# Minibinder design review: Lichtheimia Spc24

Target, kinetochore protein Spc24 (possibly a single domain): MSNIPDSTDPMPAIQQAHKALESLQIKDAVDRITDSYQQLQNKIEKQREEEQRIEEELQQELDTLKQQLEEVSKTHDLEALDREREKLEEETRAVIERRQAMEVEVDQLKQELHDLEAKELDNMSKDFYSLLMVIYRGLGVKALPEEDGSFKKLQLTSPDNQKIQVFDVSKGYTPYYIAKKVWQYITPPQ

Starting binder, an 85-residue helical miniprotein: MKREENIEFADELLELLADDPISEETAEEIDRLFDERAARSGGPSSPEAEIAYNILFPFGYALYESPAPRQALRSNVEKTRRELD

Here is the predicted structure of the unmutated complex.
């Protein structure tokens, strides 16, 4: 096997550790943005459903008030109806403002995602190992750092994103066994 | 410089992944390609990259013995190659 590492010179290890910290910051940012994008999409969908429900409720109240206004034309009680109309208009305005604020947040997150994708493209151009990390990440393999900066665990995500498994590579497995298990997990069932 | 080398690597790897299944000779050539490019680059740029490379190496032999992941790998490399343009 030709993959035996040689680390007798401490300077490359120090340089590798510095580069690893930079890579971890980028991967953490990409993971955060990906998670934030998914959470934001779910939040937007729920917010739109809530806004639709509120809008339907407000429309029903408006129809009720129109009916009451018709009746009040006979009884002369317009001030109470005007106050109710003003209240509903304010509530509608508040909902619209919240929706607009969410749209701004969505646009900001989309720009942030775009910037991170451009940075990932720069990483693919940086060197061979950065390209490999992009390829392996796209297959669903992510190394999980421990608090001391070492990597003892792999997060394996199935191709359908339905299953996530954490595989501990520090349990004395051979490199061949580890590679075989990883490839088996990231392969779709046939 | 390095972008062009990465494009060349992706194109060479895609050519080696064209056969289904790959032969043992092709598997050895894939592993030689990885070794050559790793040597040319001067070592892993991070501990995460070192772990990912060492865990998935020998890459060609893994595909020869268990060819099912070839399609997923090929698709991912094609996507990455397009993004390098």
């Amino acid at each position: 096997m030709s993959n035996i590492p040689d680390s007798t010179d401490p300077m490359p290890a120090i340089q590798q550790a510095h580069k690893a910290l930079e890579s971890l910051q980028i991967k953490d940012a990409v993971d955060r943005i990906t998670d934030s994008y998914q959470q934001l999409q779910n939040k937007i969908e729920k917010q739109r459903e809530e806004e639709q429900r509120i809008e339907e409720e407000l429309q029903q109240e408006l129809d009720t008030l129109k009916q009451q206004l018709e009746e009040v034309s006979k009884t002369h009680d317009l001030e109470a109806l005007d106050r109710e109309r003003e209240k509903l208009e304010e509530e509608t305005r508040a909902v619209i403002e919240r929706r607009q604020a969410m749209e701004v947040e969505v646009d900001q997150l989309k720009q942030e995602l775009h910037d991170l994708e451009a940075k990932e493209l720069d990483n693919m151009s940086k060197d061979f190992y950065s390209l490999l990390m992009v390829i392996y990440r796209g297959l669903g393999v992510k190394a999980l750092p421990e608090e001391d900066g070492s990597f003892k665990k792999l997060q394996l995500t199935s191709p359908d994103n339905q299953k996530i498994q954490v595989f501990d590579v520090s349990k004395g497995y051979t490199p061949y066994y580890i590679a075989k298990k990883v490839w088996q997990y990231i392969t779709p069932p046939q | 410089m390095k972008r062009e080398e990465n494009i060349e690597f992706a194109d060479e790897l895609l050519e080696l992944l064209a056969d289904d299944p790959i032969s043992e000779e092709t598997a050895e050539e894939i592993d030689r390609l990885f070794d050559e490019r790793a040597a040319r680059s001067g070592g892993p740029s991070s501990p995460e990259a070192e772990i990912a490379y060492n865990i998935l190496f020998p890459f060609g032999y893994a595909l020869y013995e268990s060819p099912a992941p070839r399609q997923a790998l090929r698709s991912n490399v094609e996507k990455t190659r397009r993004e390098l343009d």

The site is largely helical and hydrophobic. The binder's first two helices meet the target around Met124, Phe128 and Leu132. Its third helix and the following loop reach the target's Tyr136, Phe151 and Val182, and its last two helices lie against Tyr176, Trp183 and Ile135.

Nothing here has been tested at the bench: structures and binding effects all come from a model. Each mutant is compared with the template, the best design so far. Changed residues always belong to the binder, and the residues they touch to the target.

## 1. Positions 57, 65 and 83

This mutant changes phenylalanine 57 to methionine, glutamate 65 to isoleucine and glutamate 83 to tyrosine. Phe57 has no stable contact, Glu65 hydrogen-bonds to Tyr176, and Glu83 rests on Leu121.

Predicted affinity is essentially unchanged, so the template stays. Met57 and Ile65 make no lasting contact, and Tyr83 leans on Met124. The hydrogen bond to Tyr176 seems dispensable here.

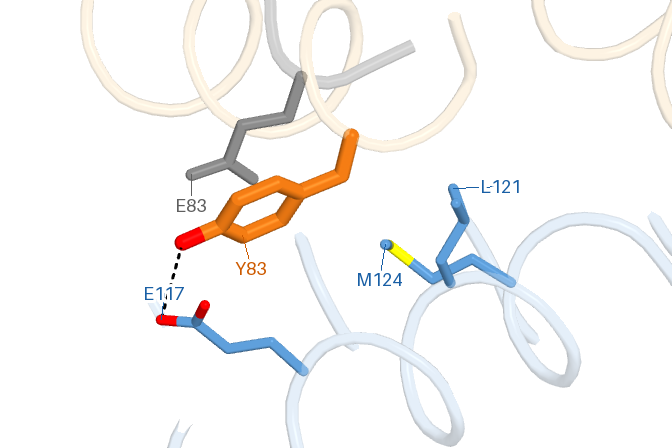
Glutamate 83 to tyrosine near the target's Glu117, Leu121 and Met124, with the old side chain gray, the new one orange and target residues blue. Only one of the repeated predictions is pictured each time, with dashes for its possible hydrogen bonds; the discussion ignores those that don't recur across predictions.

## 2. Positions 3, 47, 56 and 76

The changes are arginine 3 to tyrosine, proline 47 to glycine, leucine 56 to methionine and asparagine 76 to leucine. Arg3 bonds backbone to backbone with Ser125, and Pro47 touches Gln16, Ala17 and Phe151. Leu56 meets Tyr136 and Val182, while Asn76 hydrogen-bonds to the Ile135 backbone.

The mutant ranks level and is set aside. Tyr3 and Gly47 only graze the target, Met56 meets Tyr136 and Trp183, and Leu76 lies on Ile135 and Gly138. A new salt bridge from binder Glu48 to target Arg137 may offset the lost hydrogen bonds.

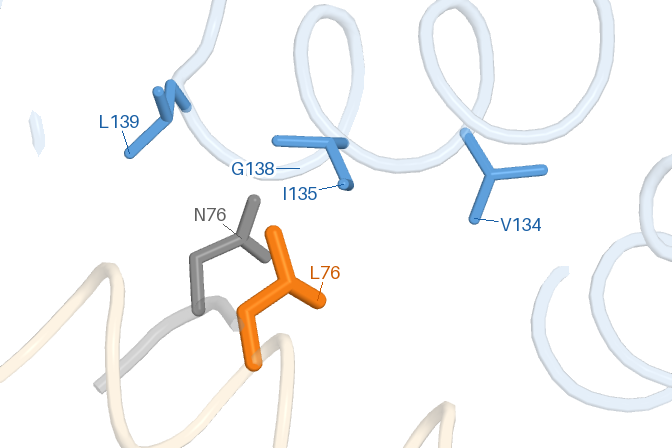
Asparagine 76 to leucine beside the target's Val134, Ile135, Gly138 and Leu139.

## 3. Positions 44, 56 and 73

Proline 44, leucine 56 and leucine 73 all change to phenylalanine. Pro44 sits on Tyr129, Leu56 on Tyr136 and Val182, and Leu73 brushes Ile135, Leu139 and Trp183.

The modelled interaction holds steady, and the template is retained. Phe44 keeps Tyr129, Phe56 meets Tyr136, Leu139 and Trp183, and Phe73 meets Ile135. The binder shifts and loses contacts with the target's Met133 and Ile178, so the added bulk may simply trade one fit for another.

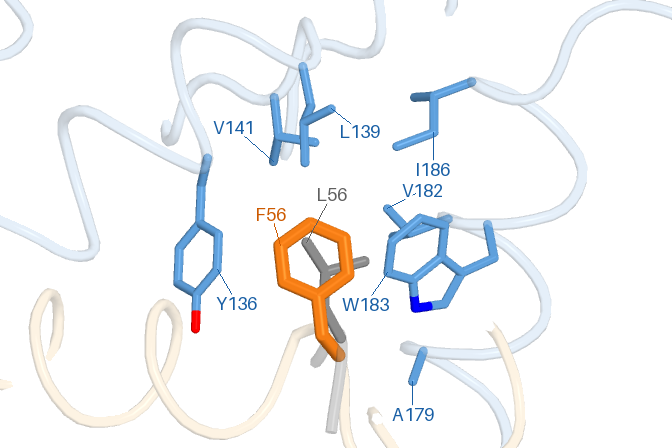
Leucine 56 to phenylalanine among target residues including Tyr136, Leu139, Val182 and Trp183.

## 4. Positions 45, 51 and 83

Here the changes are serine 45 to proline, isoleucine 51 to phenylalanine and glutamate 83 to arginine. Ser45 skims the surface around Tyr129, Ile51 touches Phe151, and Glu83 touches Leu121.

Predicted affinity increases, and this mutant becomes the template. Pro45 settles on Tyr129, and Phe51 spreads across Ala143, Phe151 to Leu154, and Val169. Arg83 forms a salt bridge with Glu120, hydrogen-bonds to the Glu117 backbone and touches Met124. A stiffer loop, broader packing and a charge suited to an acidic patch could each contribute.

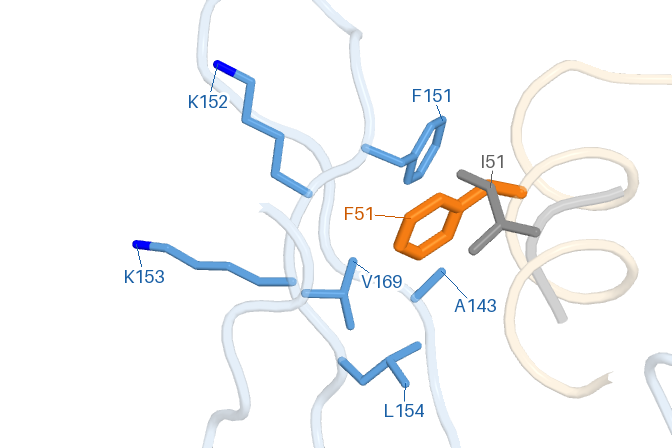
Isoleucine 51 to phenylalanine with the target's Ala143, Phe151, Lys152, Lys153, Leu154 and Val169.

## 5. Positions 38, 51, 56 and 73

This mutant takes alanine 38 to tryptophan, phenylalanine 51 to glycine, leucine 56 to methionine and leucine 73 to valine. Ala38 touches Phe128, and Phe51 covers the patch around Phe151. Leu56 meets Tyr136, Val141 and Val182, and Leu73 meets Trp183.

By the model, binding is about as likely as before, and nothing is carried forward. Gly51 gives up nearly all its contacts, but as the binder shifts, its Ala52 and Ile55 reach Phe151. Trp38 adds Tyr129 and Leu132, Met56 swaps Val182 for Leu154, and Val73 adds Leu139. These gains probably compensate for the missing ring.

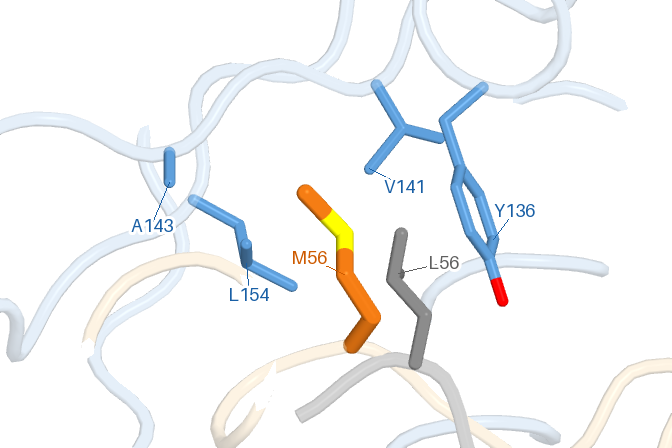
Leucine 56 to methionine near the target's Tyr136, Val141, Ala143 and Leu154, with the old binder overlaid on the new pose.

## 6. Positions 38, 56 and 76

Alanine 38 and leucine 56 change to valine, and asparagine 76 to aspartate. Ala38 contacts Phe128, Leu56 contacts Tyr136, Val141 and Val182, and Asn76 contacts Gly138 and Leu139.

The ranking hardly moves, leaving the template in place. Val38 loosens from Phe128, Val56 keeps only Tyr136, and Asp76 adds Ile135. Leucine's fuller packing at 56 apparently contributes little.

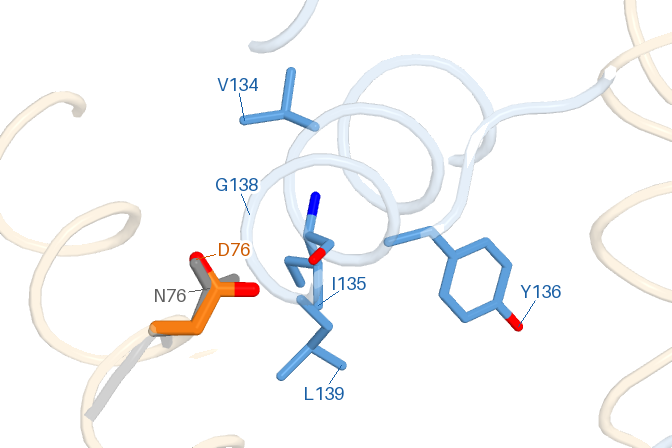
Asparagine 76 to aspartate along target residues Val134 to Tyr136, Gly138 and Leu139, with the old binder overlaid on the new pose.

## 7. Positions 38, 62 and 83

The changes are alanine 38 to leucine, alanine 62 to lysine and arginine 83 to phenylalanine. The alanines touch Phe128 and Trp183 respectively, and Arg83 engages Glu117, Glu120 and Met124.

The modelled interaction gets weaker, and the changes are dropped. Leu38 adds Tyr129 and Lys62 adds Lys180, but Phe83 keeps only Met124 and the pose moves. The lost salt bridge is a plausible cause, as is placing a lysine beside the target's Lys180.

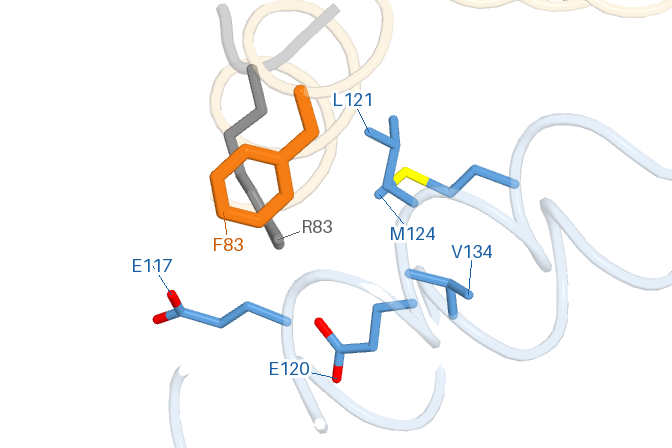
Arginine 83 to phenylalanine near the target's Glu117, Glu120, Leu121, Met124 and Val134.

## 8. Positions 44, 53 and 56

This mutant combines proline 44 to glycine, tyrosine 53 to valine and leucine 56 to methionine. Pro44 lies on Tyr129, Tyr53 on Tyr129 and Leu132, and Leu56 on Tyr136, Val141 and Val182.

Predicted affinity stays about level, so the template stands. Gly44 loses contact, Val53 releases Leu132, and Met56 releases Val141. The interface seems to tolerate this trimming, perhaps because other binder residues still cover Tyr129 and Leu132.

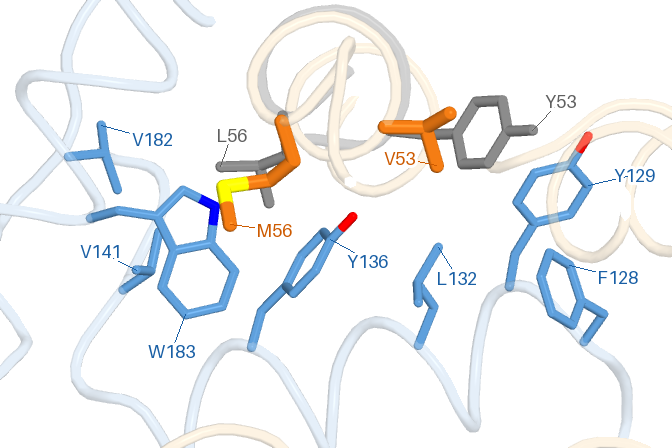
Leucine 56 to methionine and tyrosine 53 to valine, with target residues including Tyr129, Leu132, Tyr136 and Val182.

## 9. Positions 6, 48, 59 and 65

The changes are asparagine 6 to aspartate, glutamate 48 to glutamine, phenylalanine 59 to methionine and glutamate 65 to tryptophan. Asn6 hydrogen-bonds to the backbone of Met124 and Asp127, and Glu48 pairs with Arg137. Phe59 touches Trp183, and Glu65 hydrogen-bonds to Tyr176.

This mutant ranks lower and is not kept. Met59 adds Tyr136 and Trp65 still touches Tyr176, but the polar bonds at 6, 48 and 65 disappear. Aspartate cannot donate hydrogen bonds as asparagine does, and glutamine has no charge for Arg137, so either loss may matter.

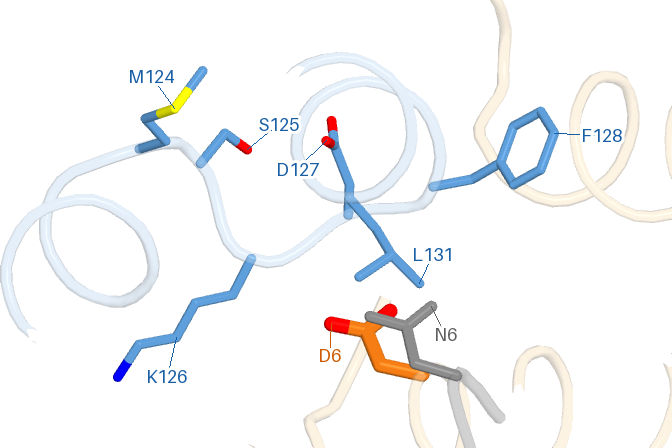
Asparagine 6 to aspartate beside target residues Met124 to Phe128 and Leu131.

## 10. Positions 41, 51, 55 and 57

Serine 41 changes to phenylalanine, phenylalanine 51 and isoleucine 55 to alanine, and phenylalanine 57 to tyrosine. Ser41 touches Tyr129, Phe51 the Phe151 patch, and Ile55 both Val169 and Ile178. Phe57 has no stable partner.

The model finds little difference, and the template remains. Ala51 only brushes its patch, Ala55 meets Leu154, and Tyr57 stays unengaged. Phe41 spans Asp127 to Tyr129, which may balance the losses. Again, the ring at 51 looks replaceable.

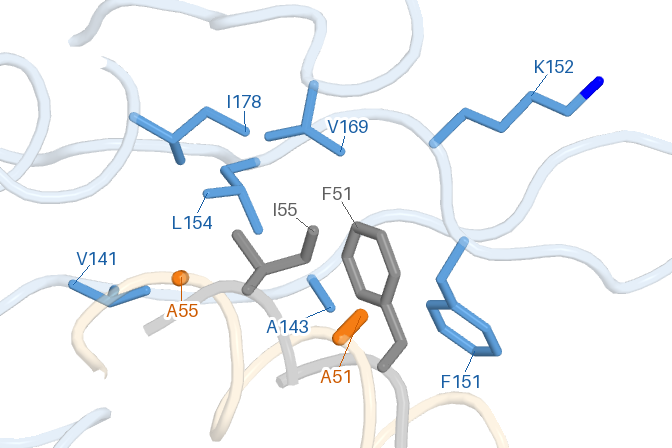
Phenylalanine 51 and isoleucine 55 to alanine, with target residues including Phe151, Leu154, Val169 and Ile178.

## 11. Positions 40, 52, 55 and 56

This mutant takes arginine 40 to alanine, alanine 52 to leucine, isoleucine 55 to valine and leucine 56 to glutamate. Arg40 has no lasting contact, and Ala52 touches Met133 and Tyr136. Ile55 meets Val169 and Ile178, and Leu56 meets Tyr136, Val141 and Val182.

Predicted affinity increases sharply, making this the template. Ala40 stays clear, Leu52 adds Ala143, and Val55 touches Leu154 while its backbone hydrogen-bonds to Tyr136. Glu56 scarcely contacts the target, and the binder's unchanged Phe57 now nestles against Leu139, Val141 and Ala179. A likely reading is that charged Glu56 avoids the hydrophobic pocket and lets the loop place Phe57 there, though no change is tested alone.

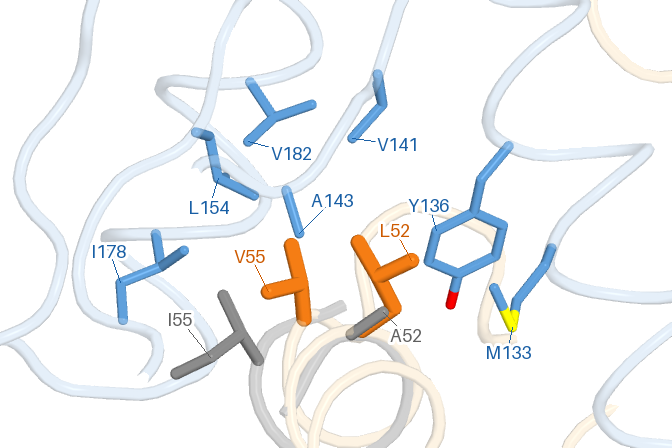
Alanine 52 to leucine and isoleucine 55 to valine, with target residues including Met133, Tyr136, Ala143 and Leu154.

## 12. Positions 48, 51, 57 and 61

The changes are glutamate 48 to isoleucine, phenylalanine 51 to glutamate, phenylalanine 57 to tyrosine and tyrosine 61 to valine. Glu48 touches Met133, Ala143 and Phe151, Phe51 covers its patch, and Tyr61 rests on Tyr176. Phe57 fills the pocket lined by Tyr136, Leu139, Val141, Ala179, Val182, Trp183 and Ile186.

The modelled interaction gets much weaker, and the mutant is discarded. The pose moves, Tyr57 and Val61 lose contact, Glu51 keeps only Phe151, and Ile48 meets Leu21 and Phe151. Tyrosine's hydroxyl probably suits the nonpolar pocket poorly, and a charge at 51 may add to the cost.

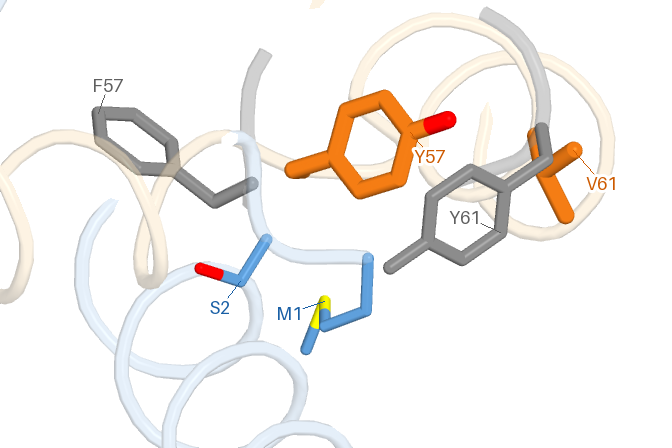
Phenylalanine 57 to tyrosine and tyrosine 61 to valine, with the target's Met1 and Ser2 and the old binder overlaid on the new pose.

## 13. Positions 37, 41 and 76

Here the changes are arginine 37 to threonine, serine 41 to glutamate and asparagine 76 to valine. Arg37 lies on Phe128, Ser41 on Tyr129, and Asn76 hydrogen-bonds to the Gly138 backbone.

By the model, this mutant is less likely to bind, so the template stays. Thr37 keeps Phe128, and Val76 trades its hydrogen bond for contact with Ile135. Glu41 bonds to the Phe128 backbone but sits close to Asp127, where repulsion may outweigh the gain.

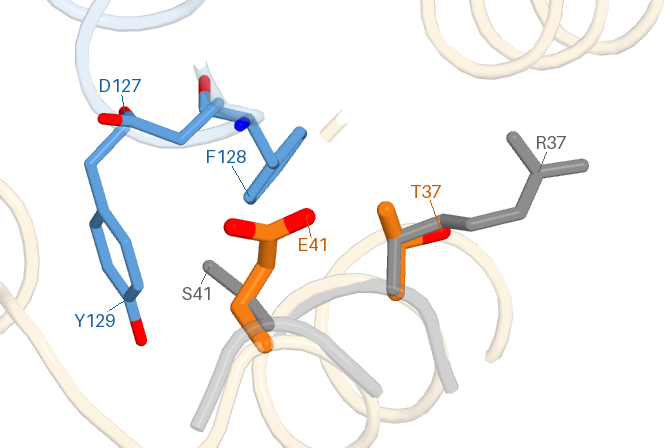
Serine 41 to glutamate and arginine 37 to threonine near the target's Asp127, Phe128 and Tyr129, with the old binder overlaid on the new pose.

## 14. Positions 41, 71 and 80

This mutant carries serine 41 to glutamate, glutamine 71 to arginine and threonine 80 to alanine. Ser41 touches Tyr129, Gln71 has no stable contact, and Thr80 touches Ile135.

Predicted affinity decreases, and the changes are not adopted. Arg71 remains unengaged, Ala80 only grazes Ile135, and Glu41 again approaches Asp127. The repeat strengthens the case for repulsion, although thinner packing at 80 could contribute.

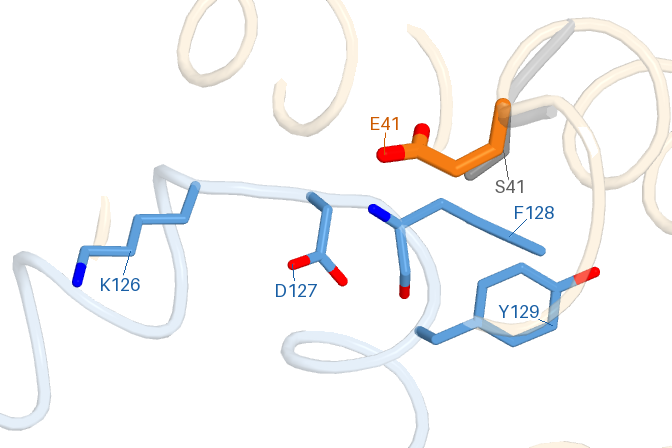
Serine 41 to glutamate beside target residues Lys126 to Tyr129, with the old binder overlaid on the new pose.

## 15. Positions 56, 69 and 71

The changes are glutamate 56 to leucine, proline 69 to alanine and glutamine 71 to arginine. Glu56 skims Tyr136, Pro175 and Ala179, Pro69 meets Trp183 and Thr187, and Gln71 has no steady partner.

The mutant ranks below the template, which is retained. Ala69 keeps proline's partners and Arg71 finds none. Leu56 returns to Tyr136 and Val182 and touches Trp183, while the binder shifts and its Phe57 loses Leu139 and Val141. This suggests that leucine competes with Phe57 for the pocket.

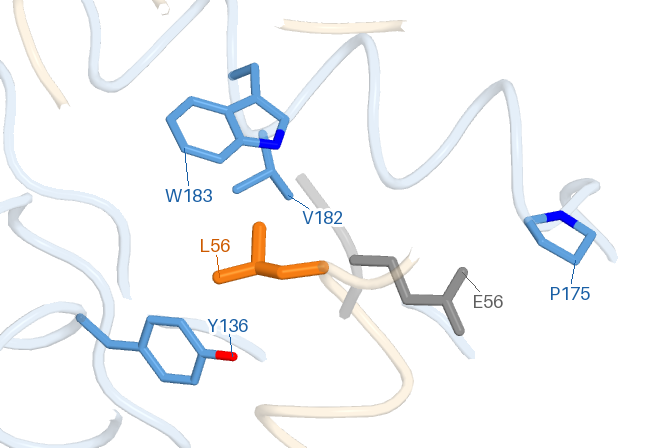
Glutamate 56 to leucine with the target's Tyr136, Pro175, Val182 and Trp183.

## 16. Positions 47, 53 and 57

This mutant changes proline 47 to aspartate, tyrosine 53 to phenylalanine and phenylalanine 57 to tyrosine. Pro47 touches Phe151, Tyr53 touches Tyr129 and Leu132, and Phe57 occupies the pocket.

The modelled interaction weakens, and the mutant is dropped. Asp47 keeps Phe151 and Phe53 adds Phe128, but Tyr57 leaves the pocket and merely brushes Pro175. The hydroxyl is again the likely problem; tyrosine was presumably tolerated in mutant 10 because position 57 was not then buried against the target.

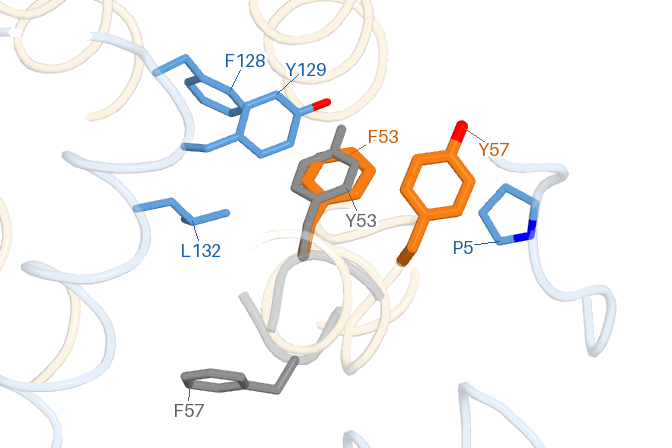
Phenylalanine 57 to tyrosine and tyrosine 53 to phenylalanine, with the target's Pro5, Phe128, Tyr129 and Leu132 and the old binder overlaid on the new pose.

## The resulting design

The best design is mutant 11, which also carries the changes from mutant 4. It ranks far above the start, and its predicted interface is confident.

Its sequence: MKREENIEFADELLELLADDPISEETAEEIDRLFDERAAASGGPPSPEAEFLYNVEFPFGYALYESPAPRQALRSNVEKTRRRLD

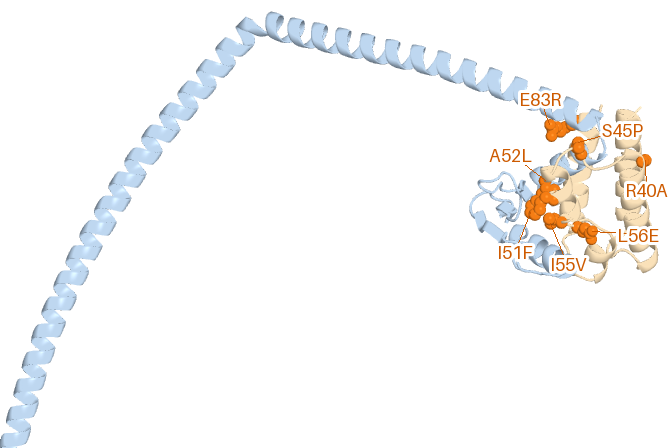
The whole final complex, with the target pale blue, the binder pale orange and side chains that differ from the start as orange spheres.

## What this target wants

The predictions favor binder Phe57 buried among the target's Tyr136, Leu139, Val141, Val182 and Trp183. The loop arrangement that puts it there comes with Leu52, Val55 and a polar Glu56 that stays out of the pocket. Binder Phe9, Phe34 and Tyr53 supply hydrophobic cover around the target's Phe128 and Leu132. Phe51 fits the target's Phe151 patch, though small residues were tolerated there on an earlier template.

Among polar contacts, the predictions favor a hydrogen-bond donor at binder position 6, facing the target's Met124 and Asp127 backbone, and a positive charge at 83, facing its Glu120. They disfavor tyrosine at 57 once the pocket is occupied, a return to leucine at 56, and glutamate at 41 beside the target's Asp127. Every mutant combines several changes, so each of these preferences is an inference.